# Fitting a minibinder to a carboxymuconolactone decarboxylase family protein

The site posed a problem of mixed chemistry: a binder had to cover aromatic and aliphatic side chains while accommodating the charges around them. The target was a carboxymuconolactone decarboxylase family protein, possibly a single domain, from unclassified Sorangiineae. All structures and binding effects here are a prediction model's estimates, not measurements.

Target sequence: MPIQTGFVVHTAETAPEGSRPFLVGAKEQFGFVPAPMAKMASSPTVLESFLSNLPIFEKSSLSPIEREVVVMAVSVYNGCHYCVPMHTAILKRMDAPEDLINALRDGTRIGNPKLQALAEFTRRVLETRGHTGETALGAFFDAGFNQQSALDVVLGVSVFTLTTYAIRMTDAKLDPAFEAFKWTPVSGR

Starting binder, 64 residues: QKSSLELAIEKAEKIVKKKPNSKKAKKLLKKLKKMKDDGDNDESSPKLLVLVFFLQFLFVFDDQ

This is the structural model for those sequences.
Amino acid sequence: MPIQTGFVVHTAETAPEGSRPFLVGAKEQFGFVPAPMAKMASSPTVLESFLSNLPIFEKSSLSPIEREVVVMAVSVYNGCHYCVPMHTAILKRMDAPEDLINALRDGTRIGNPKLQALAEFTRRVLETRGHTGETALGAFFDAGFNQQSALDVVLGVSVFTLTTYAIRMTDAKLDPAFEAFKWTPVSGR
Amino acid sequence: QKSSLELAIEKAEKIVKKKPNSKKAKKLLKKLKKMKDDGDNDESSPKLLVLVFFLQFLFVFDDQ
Repeated sequence: MPIQTGFVVHTAETAPEGSRPFLVGAKEQFGFVPAPMAKMASSPTVLESFLSNLPIFEKSSLSPIEREVVVMAVSVYNGCHYCVPMHTAILKRMDAPEDLINALRDGTRIGNPKLQALAEFTRRVLETRGHTGETALGAFFDAGFNQQSALDVVLGVSVFTLTTYAIRMTDAKLDPAFEAFKWTPVSGR
Repeated sequence: QKSSLELAIEKAEKIVKKKPNSKKAKKLLKKLKKMKDDGDNDESSPKLLVLVFFLQFLFVFDDQ
């Protein structure tokens, strides 16, 4: 059968040496290698960066729910078929309101004003590639955020652009744990 | 500022408290605490990074 993306689904045995410790650890801990790791393993530096960026982003000034809002906004904007289901599962396990989850997945207005402002600012950063403008920054600050949070959004955009681009390019298949939350990008993404 | 290992321990502790019957969550917490006890504080170690990523899969663990 042809490979759908042409990218190898690595095991610890097939992967470049620099990726091997991560894949060995994943097999030990998960019982399998998660699809994003198996696909990213062709590049030890991408795999290491992907895994290293997660705890760095967790140290940001954003709360756990705010971090997931940023992640979902990036994932939906970039059309990541793997990231949206995985982070839907994360939001559900955090007991996030269903209407918040649905608004994030659909790209529609969020009822909570502070979270709406965060999602809007995240999309503005993506759309403008950082040239957000004074009006967008002002609205973000008026919602209760600050210069540190603005840069932490940039951090989240950077982390999840790497993640979403790598997953989309390699066509990493959705792992069964997330199948219940399967998501299709909006037309034109 | 808390280290990535300390934050991972806190997250795993919350999962175990919410789901005290989860063997996977308890095993993960035990691994993380052992790393701390051994003085393993390398933020870039493959072992720690994989465990942090595994936490994202496991906190759903309520498949009871």

Each trial altered the incumbent, the best design so far. Swapped residues belong to the binder, and the residues they touch belong to the target.

## The third helix and its flanks

Trial 1 put tryptophan in place of Phe59, which rested against the target's Arg93. Under this swap, predicted affinity barely moved. Tryptophan kept that contact and added a backbone hydrogen bond, but the binder's Lys18 lost its own bond to Arg93, perhaps cancelling any gain.

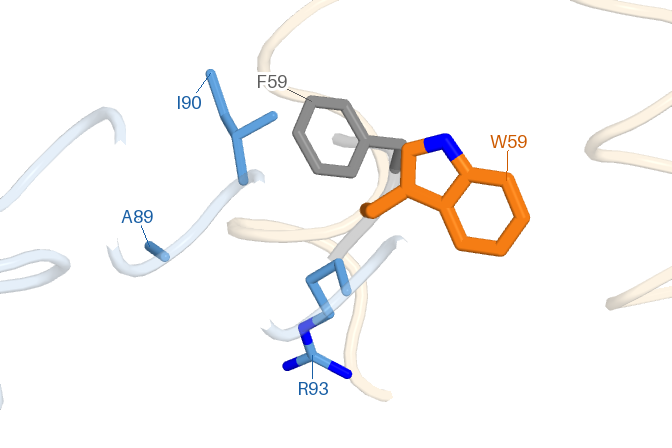
Tryptophan in place of Phe59 near Ile90 and Arg93, with the old side chain gray, the new one orange and target residues blue. In every panel, a dashed line is a polar contact in that particular model; the discussion ignores those that don't recur across predictions.

Trial 2 placed methionine at Phe57, aspartate at Phe59 and tyrosine at Val60. Phe57 had touched Phe30, Pro34, Met86 and Phe178, while Val60 only grazed Arg93. Following these swaps, the binder was expected to hold about as tightly as the incumbent. Methionine lost Pro34, possibly offset by aspartate's salt bridge to Arg93 and tyrosine's packing on Ala89, Phe178 and Phe181.

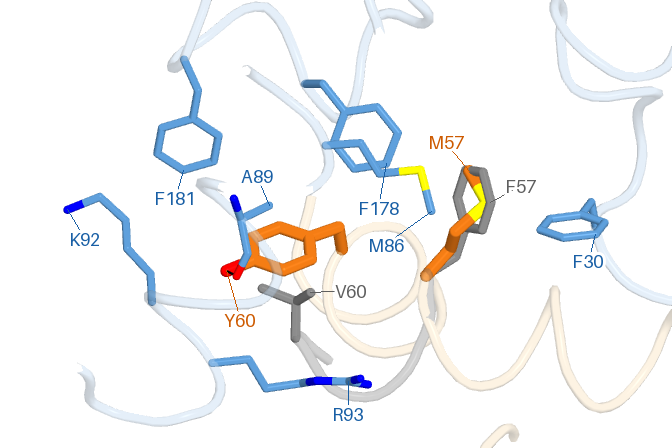
Methionine at 57 and tyrosine at 60, with the target's Phe30, Met86, Ala89 and Phe178.

Trial 3 put phenylalanine in place of both Lys2 and Leu28, which hardly met the target, and alanine in place of Val50, which sat on Phe22 and Gly25. With these swaps made, binding was likely to be far poorer. No reliable bound arrangement emerged, so the cause stayed unclear, though shrinking Val50 may have left a gap.

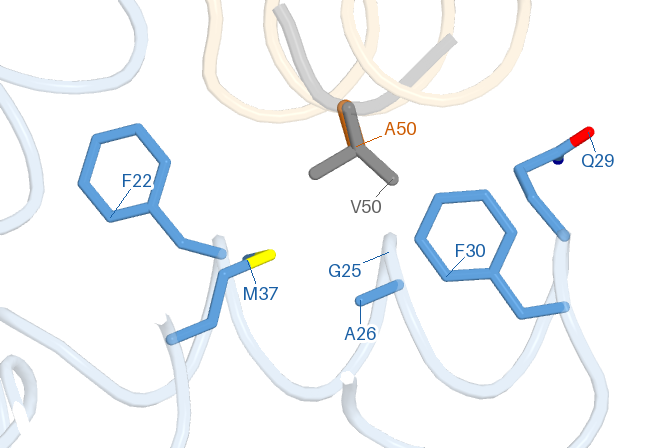
Alanine in place of Val50, beside the target's Phe22, Gly25 and Ala26.

Trial 4 combined tyrosine at the peripheral Leu28, isoleucine at Phe57 on the Phe30 patch, and tryptophan at Phe59 beside Arg93. Incorporating them reduced predicted affinity. Isoleucine traded Pro34 for Ile90, and the binder's Gln56 lost Met86 and Ile90. Since Trp59 alone had been neutral, suspicion fell partly on isoleucine, whose branching near the backbone can hamper helical packing.

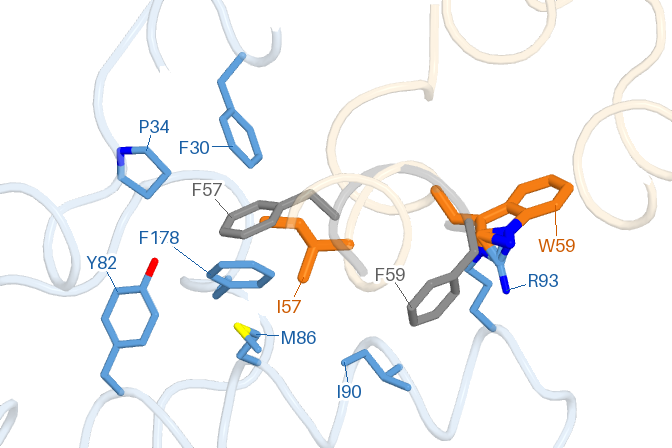
Isoleucine at 57 and tryptophan at 59, with the target's Phe30, Met86, Ile90 and Arg93.

Trial 5 tried arginine in place of Val52, which lay against Pro55. Introduced into the binder, it left modelled affinity essentially conserved. Arginine kept Pro55 and paired with Glu58, but an exposed salt bridge often barely repays the cost of shedding water.

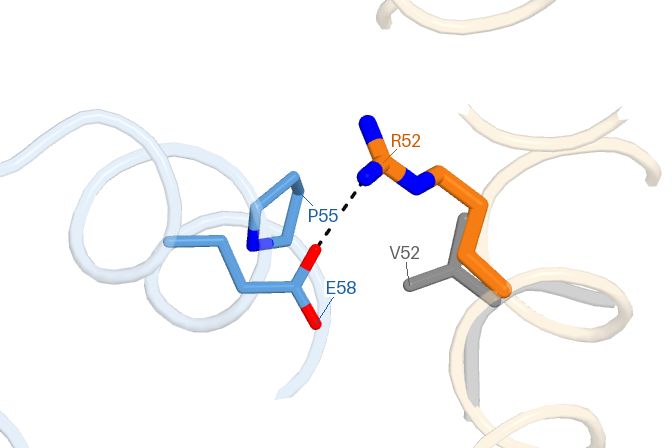
Arginine in place of Val52, near the target's Pro55 and Glu58.

Trial 6 put tyrosine in place of Glu43, the salt-bridge partner of Lys59, and leucine in place of Gln56, which touched Met86 and Ile90. Under these swaps, computed affinity moved downward. Tyrosine found no lasting partner and leucine kept only Met86, so either loss could have mattered.

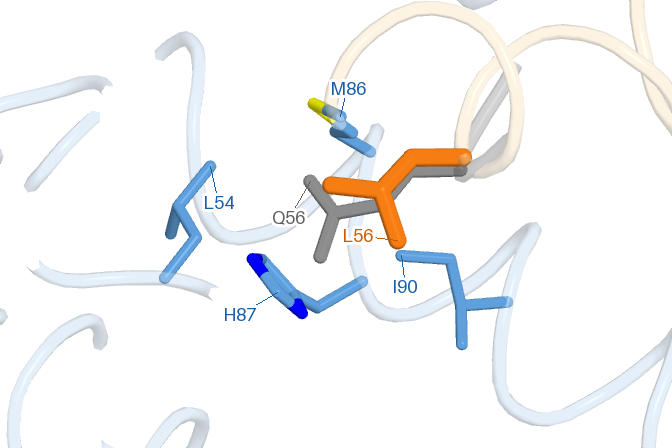
Leucine in place of Gln56, with the target's Met86, His87 and Ile90.

Trial 7 tested tyrosine in place of Lys18, which bonded to Arg93's backbone and paired with Asp95. Afterward, the binder was predicted to bind about as tightly as before. Tyrosine merely brushed Asp95, suggesting that the polar links were dispensable or were offset by new packing from the binder's Phe59 and Val60.

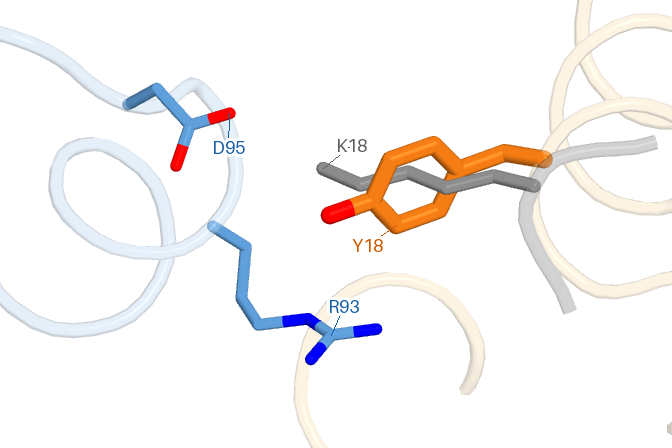
Tyrosine in place of Lys18, near the target's Arg93 and Asp95.

Trial 8 put asparagine in place of Phe57, the ring against Phe30, Pro34, Met86 and Phe178. With this swap, binding was likely to be comparable. Asparagine kept only Met86, but the binder's Phe61 moved onto Pro34, Met86 and Asp175, apparently covering for the missing ring.

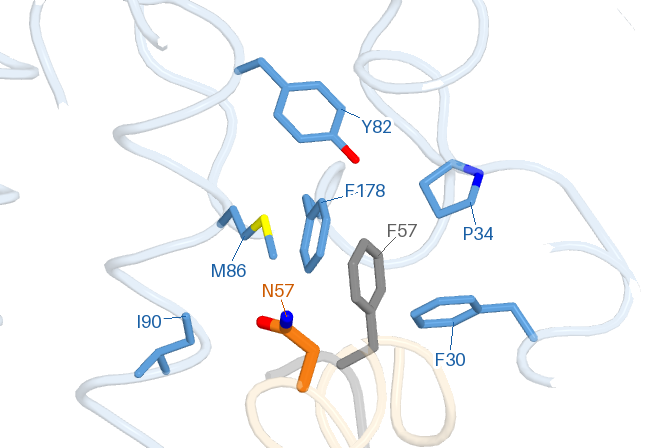
Asparagine in place of Phe57, among the target's Phe30, Pro34, Met86 and Phe178.

Trial 9 placed arginine at Phe59, which leaned on Arg93, and isoleucine at Val60, which skimmed it. Incorporating both did not appreciably alter predicted affinity. Arginine still lay against Arg93, and isoleucine reached Ala89 and Phe178 while contacts elsewhere loosened. This edge seemed permissive, and the starting design remained the incumbent.

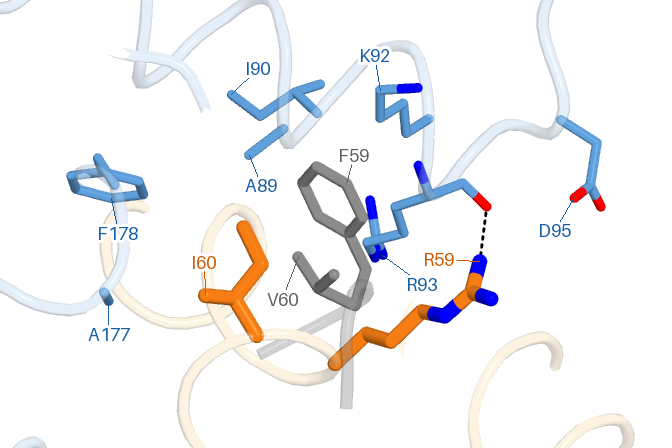
Arginine at 59 and isoleucine at 60, with the target's Ala89, Arg93 and Phe178.

## The surface around the target's Phe30

Trial 10 put arginine in place of Lys19, which had no stable partner, and tyrosine in place of Phe53, nestled among Phe30, Pro34, Met37, Phe50, Leu51 and Leu54. Together they improved predicted affinity, and both were carried forward. Tyrosine kept the same neighbors, while arginine approached the like-charged Arg93. The binder's Phe59 gained Met94, and Val60 gained Ala89 and Ile90. Tyrosine may have filled the pocket better, but neither swap was tested alone.

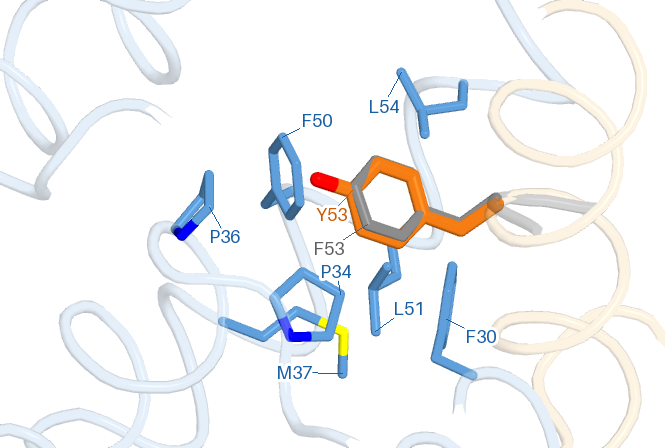
Tyrosine in place of Phe53, among the target's Phe30, Pro34, Met37 and Phe50.

Trial 11 tried tyrosine in place of Phe54, which lay on Gln29 and Phe30. Under this swap, modelled affinity moved upward, and Tyr54 joined the incumbent. Unchanged contacts offered no explanation, though a ring with a polar tip plausibly suited this partly polar surface.

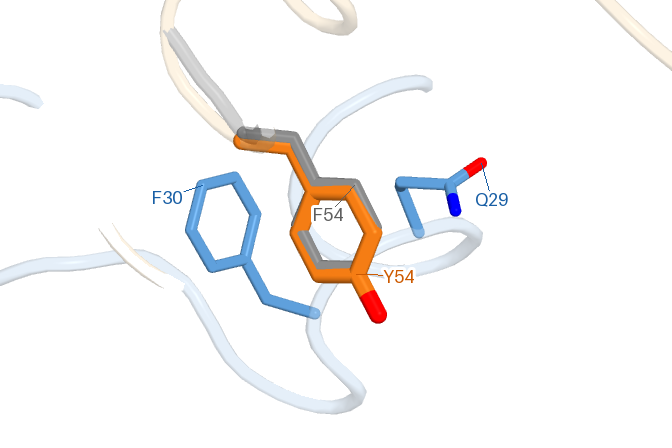
Tyrosine in place of Phe54, beside the target's Gln29 and Phe30.

Trial 12 put glutamine in place of that Tyr54, against the same Gln29 and Phe30. Following the swap, the binder was expected to bind far less tightly. Glutamine touched both and even hydrogen-bonded to Gln29's backbone, which implied that polarity could not replace a broad aromatic face.

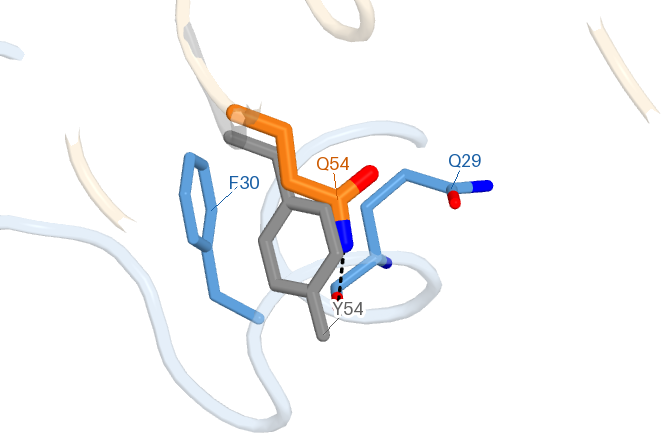
Glutamine in place of Tyr54, beside the target's Gln29 and Phe30.

Trial 13 placed threonine at Val52 on Pro55, lysine at Tyr53 in the hydrophobic pocket, and tyrosine at Phe59, which touched Ile90, Arg93 and Met94. With these swaps, binding was likely to be poorer. Threonine added Leu54 and tyrosine added hydrogen bonds, but lysine lost Pro34, Met37 and Leu54. A charge in an underfilled oily pocket was the likeliest cost.

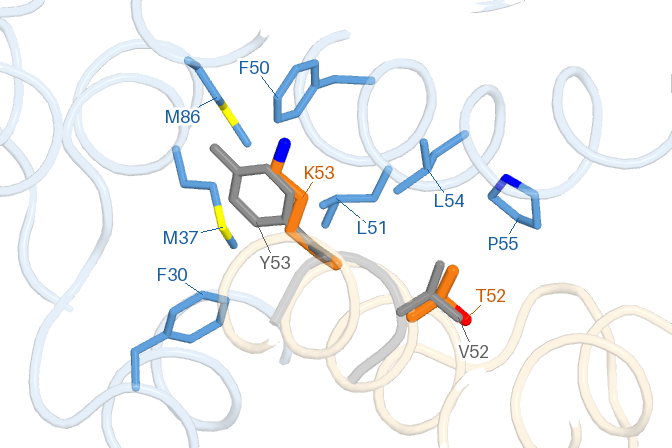
Threonine at 52 and lysine at 53, with the target's Phe30, Met37, Leu54 and Pro55.

Trial 14 put arginine in place of Lys11, which paired with Glu58, and tryptophan in place of Phe57 on the Phe30 patch. Incorporating them left computed affinity about level, and neither was kept. The salt bridge survived, and tryptophan extended to Phe32, Asp175 and Ala177. However, the binder's Phe59 and Val60 lost packing, perhaps erasing the benefit.

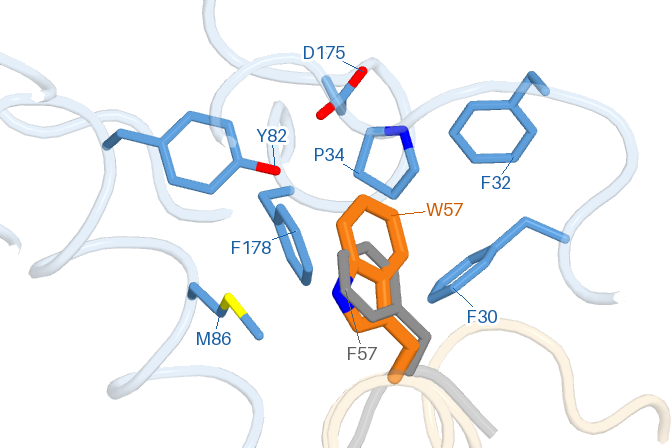
Tryptophan in place of Phe57, with the target's Phe30, Phe32, Asp175 and Phe178.

Trial 15 placed asparagine at Leu7, which rested on Lys59, methionine at Tyr53 in the pocket, and phenylalanine at Tyr54 on Gln29 and Phe30. Introduced together, they severely compromised predicted affinity. Asparagine scarcely reached Lys59, and the binder's Asp63 lost its salt bridge to Arg93. Positions 53 and 54 kept their neighbors, but undoing trial 11 probably contributed, and flexible methionine may have fitted less snugly than a ring.

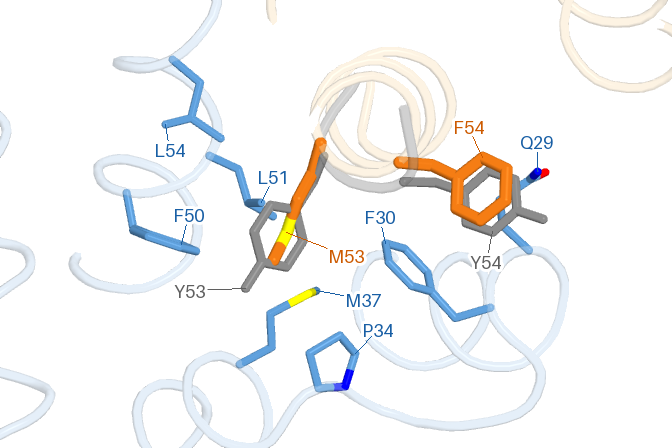
Methionine at 53 and phenylalanine at 54, with the target's Gln29, Phe30, Met37 and Phe50.

## The stretch from the target's Pro55 to Arg93

Trial 16 combined arginine at Lys33, which had no regular contact, isoleucine at Val52 on Pro55, and tryptophan at Phe57 against Phe30, Pro34, Met86 and Phe178. Under these swaps, predicted affinity rose, and all three entered the incumbent. Arginine stayed unengaged, isoleucine kept Pro55, and tryptophan added Phe32 and Asp175. Unlike in trial 14, the binder's Phe59 and Val60 held their packing. That may explain the difference, although no single swap could be credited.

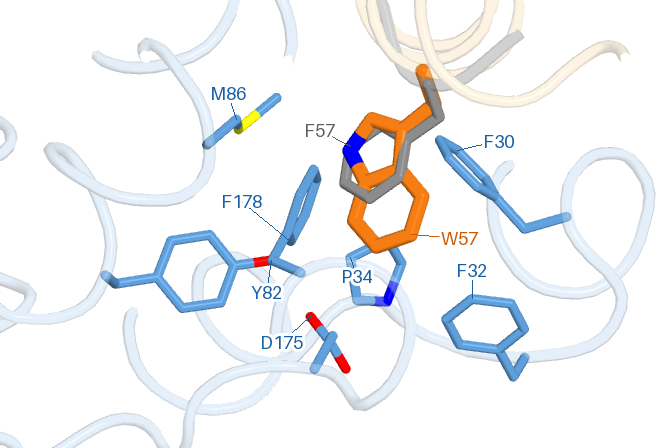
Tryptophan in place of Phe57, with the target's Phe32, Pro34, Met86 and Phe178.

Trial 17 placed histidine at Gln56 on Met86 and Ile90, valine at Trp57 across the aromatic patch, and aspartate at Phe59 on Arg93 and Met94. Following these swaps, the binder was predicted to bind less tightly. Histidine bonded to Glu58, but valine kept only Phe30 and Met86, and aspartate found no steady partner. Lost hydrophobic coverage probably outweighed the new bonds.

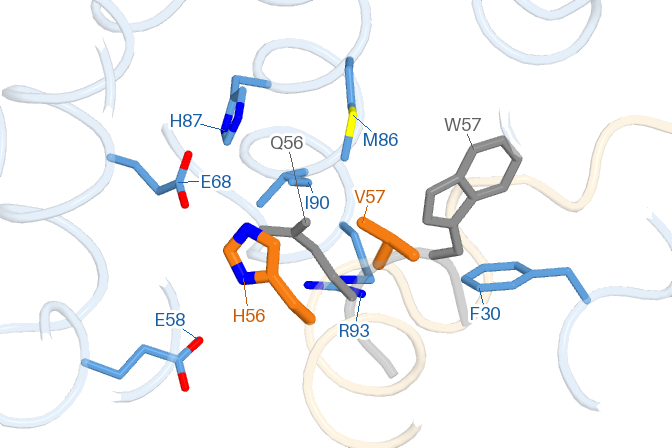
Histidine at 56 and valine at 57, with the target's Phe30, Glu58, Met86 and Ile90.

Trial 18 placed isoleucine at Arg19 beside Arg93, leucine at Gln56 on Met86 and Ile90, and asparagine at Val60, which touched Ala89, Ile90 and Arg93. With these swaps, binding was likely to be comparable, so the incumbent stood. Positions 19 and 60 disengaged, while leucine kept both neighbors. This hinted that Arg19 was inessential and that losing Glu43 had mattered in trial 6.

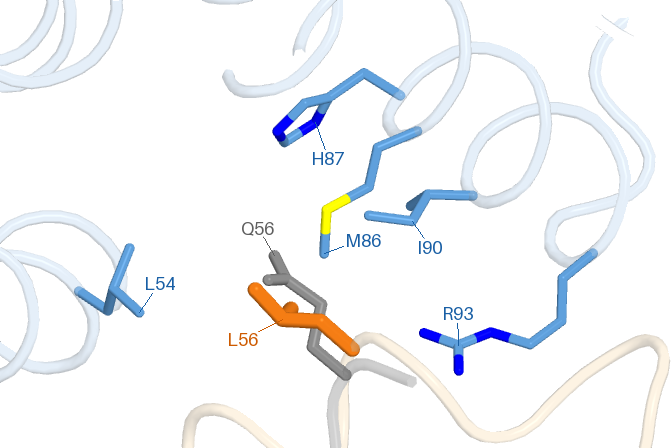
Leucine in place of Gln56, with the target's Leu54, Met86 and Ile90.

## The whole interface

The best design came from trial 16 and carried Arg19, Arg33, Ile52, Tyr53, Tyr54 and Trp57. Its interface was confidently modelled, and it was predicted to bind far better than the start.

Final binder: QKSSLELAIEKAEKIVKKRPNSKKAKKLLKKLRKMKDDGDNDESSPKLLVLIYYLQWLFVFDDQ

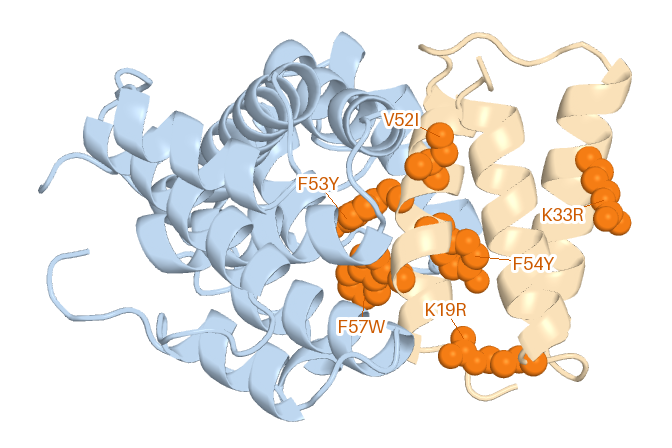
The final complex, with the target pale blue, the binder pale orange and side chains that differ from the start as orange spheres.

The predictions favored a hydrophobic third helix with aromatic rings gathered around the target's Phe30. Binder position 53 suited tyrosine in the pocket lined by Met37 and Phe50. Position 54 gave the clearest preference: tyrosine over phenylalanine, and far over glutamine. Position 57 accepted several side chains, with tryptophan covering the most surface but improving the prediction in only one combination.

Around this core, the best design kept aliphatic residues at binder positions 49 to 52, along with salt bridges from Lys11 to the target's Glu58 and from Glu43 to its Lys59. Binder positions 18, 59 and 60 tolerated varied chemistry, and extra polar bonds brought no evident gain. The predictions argued against losing the ring at 54. More tentatively, since these swaps came in groups, they disfavored lysine or methionine at 53, valine or isoleucine at 57, alanine at 50 and removing Glu43.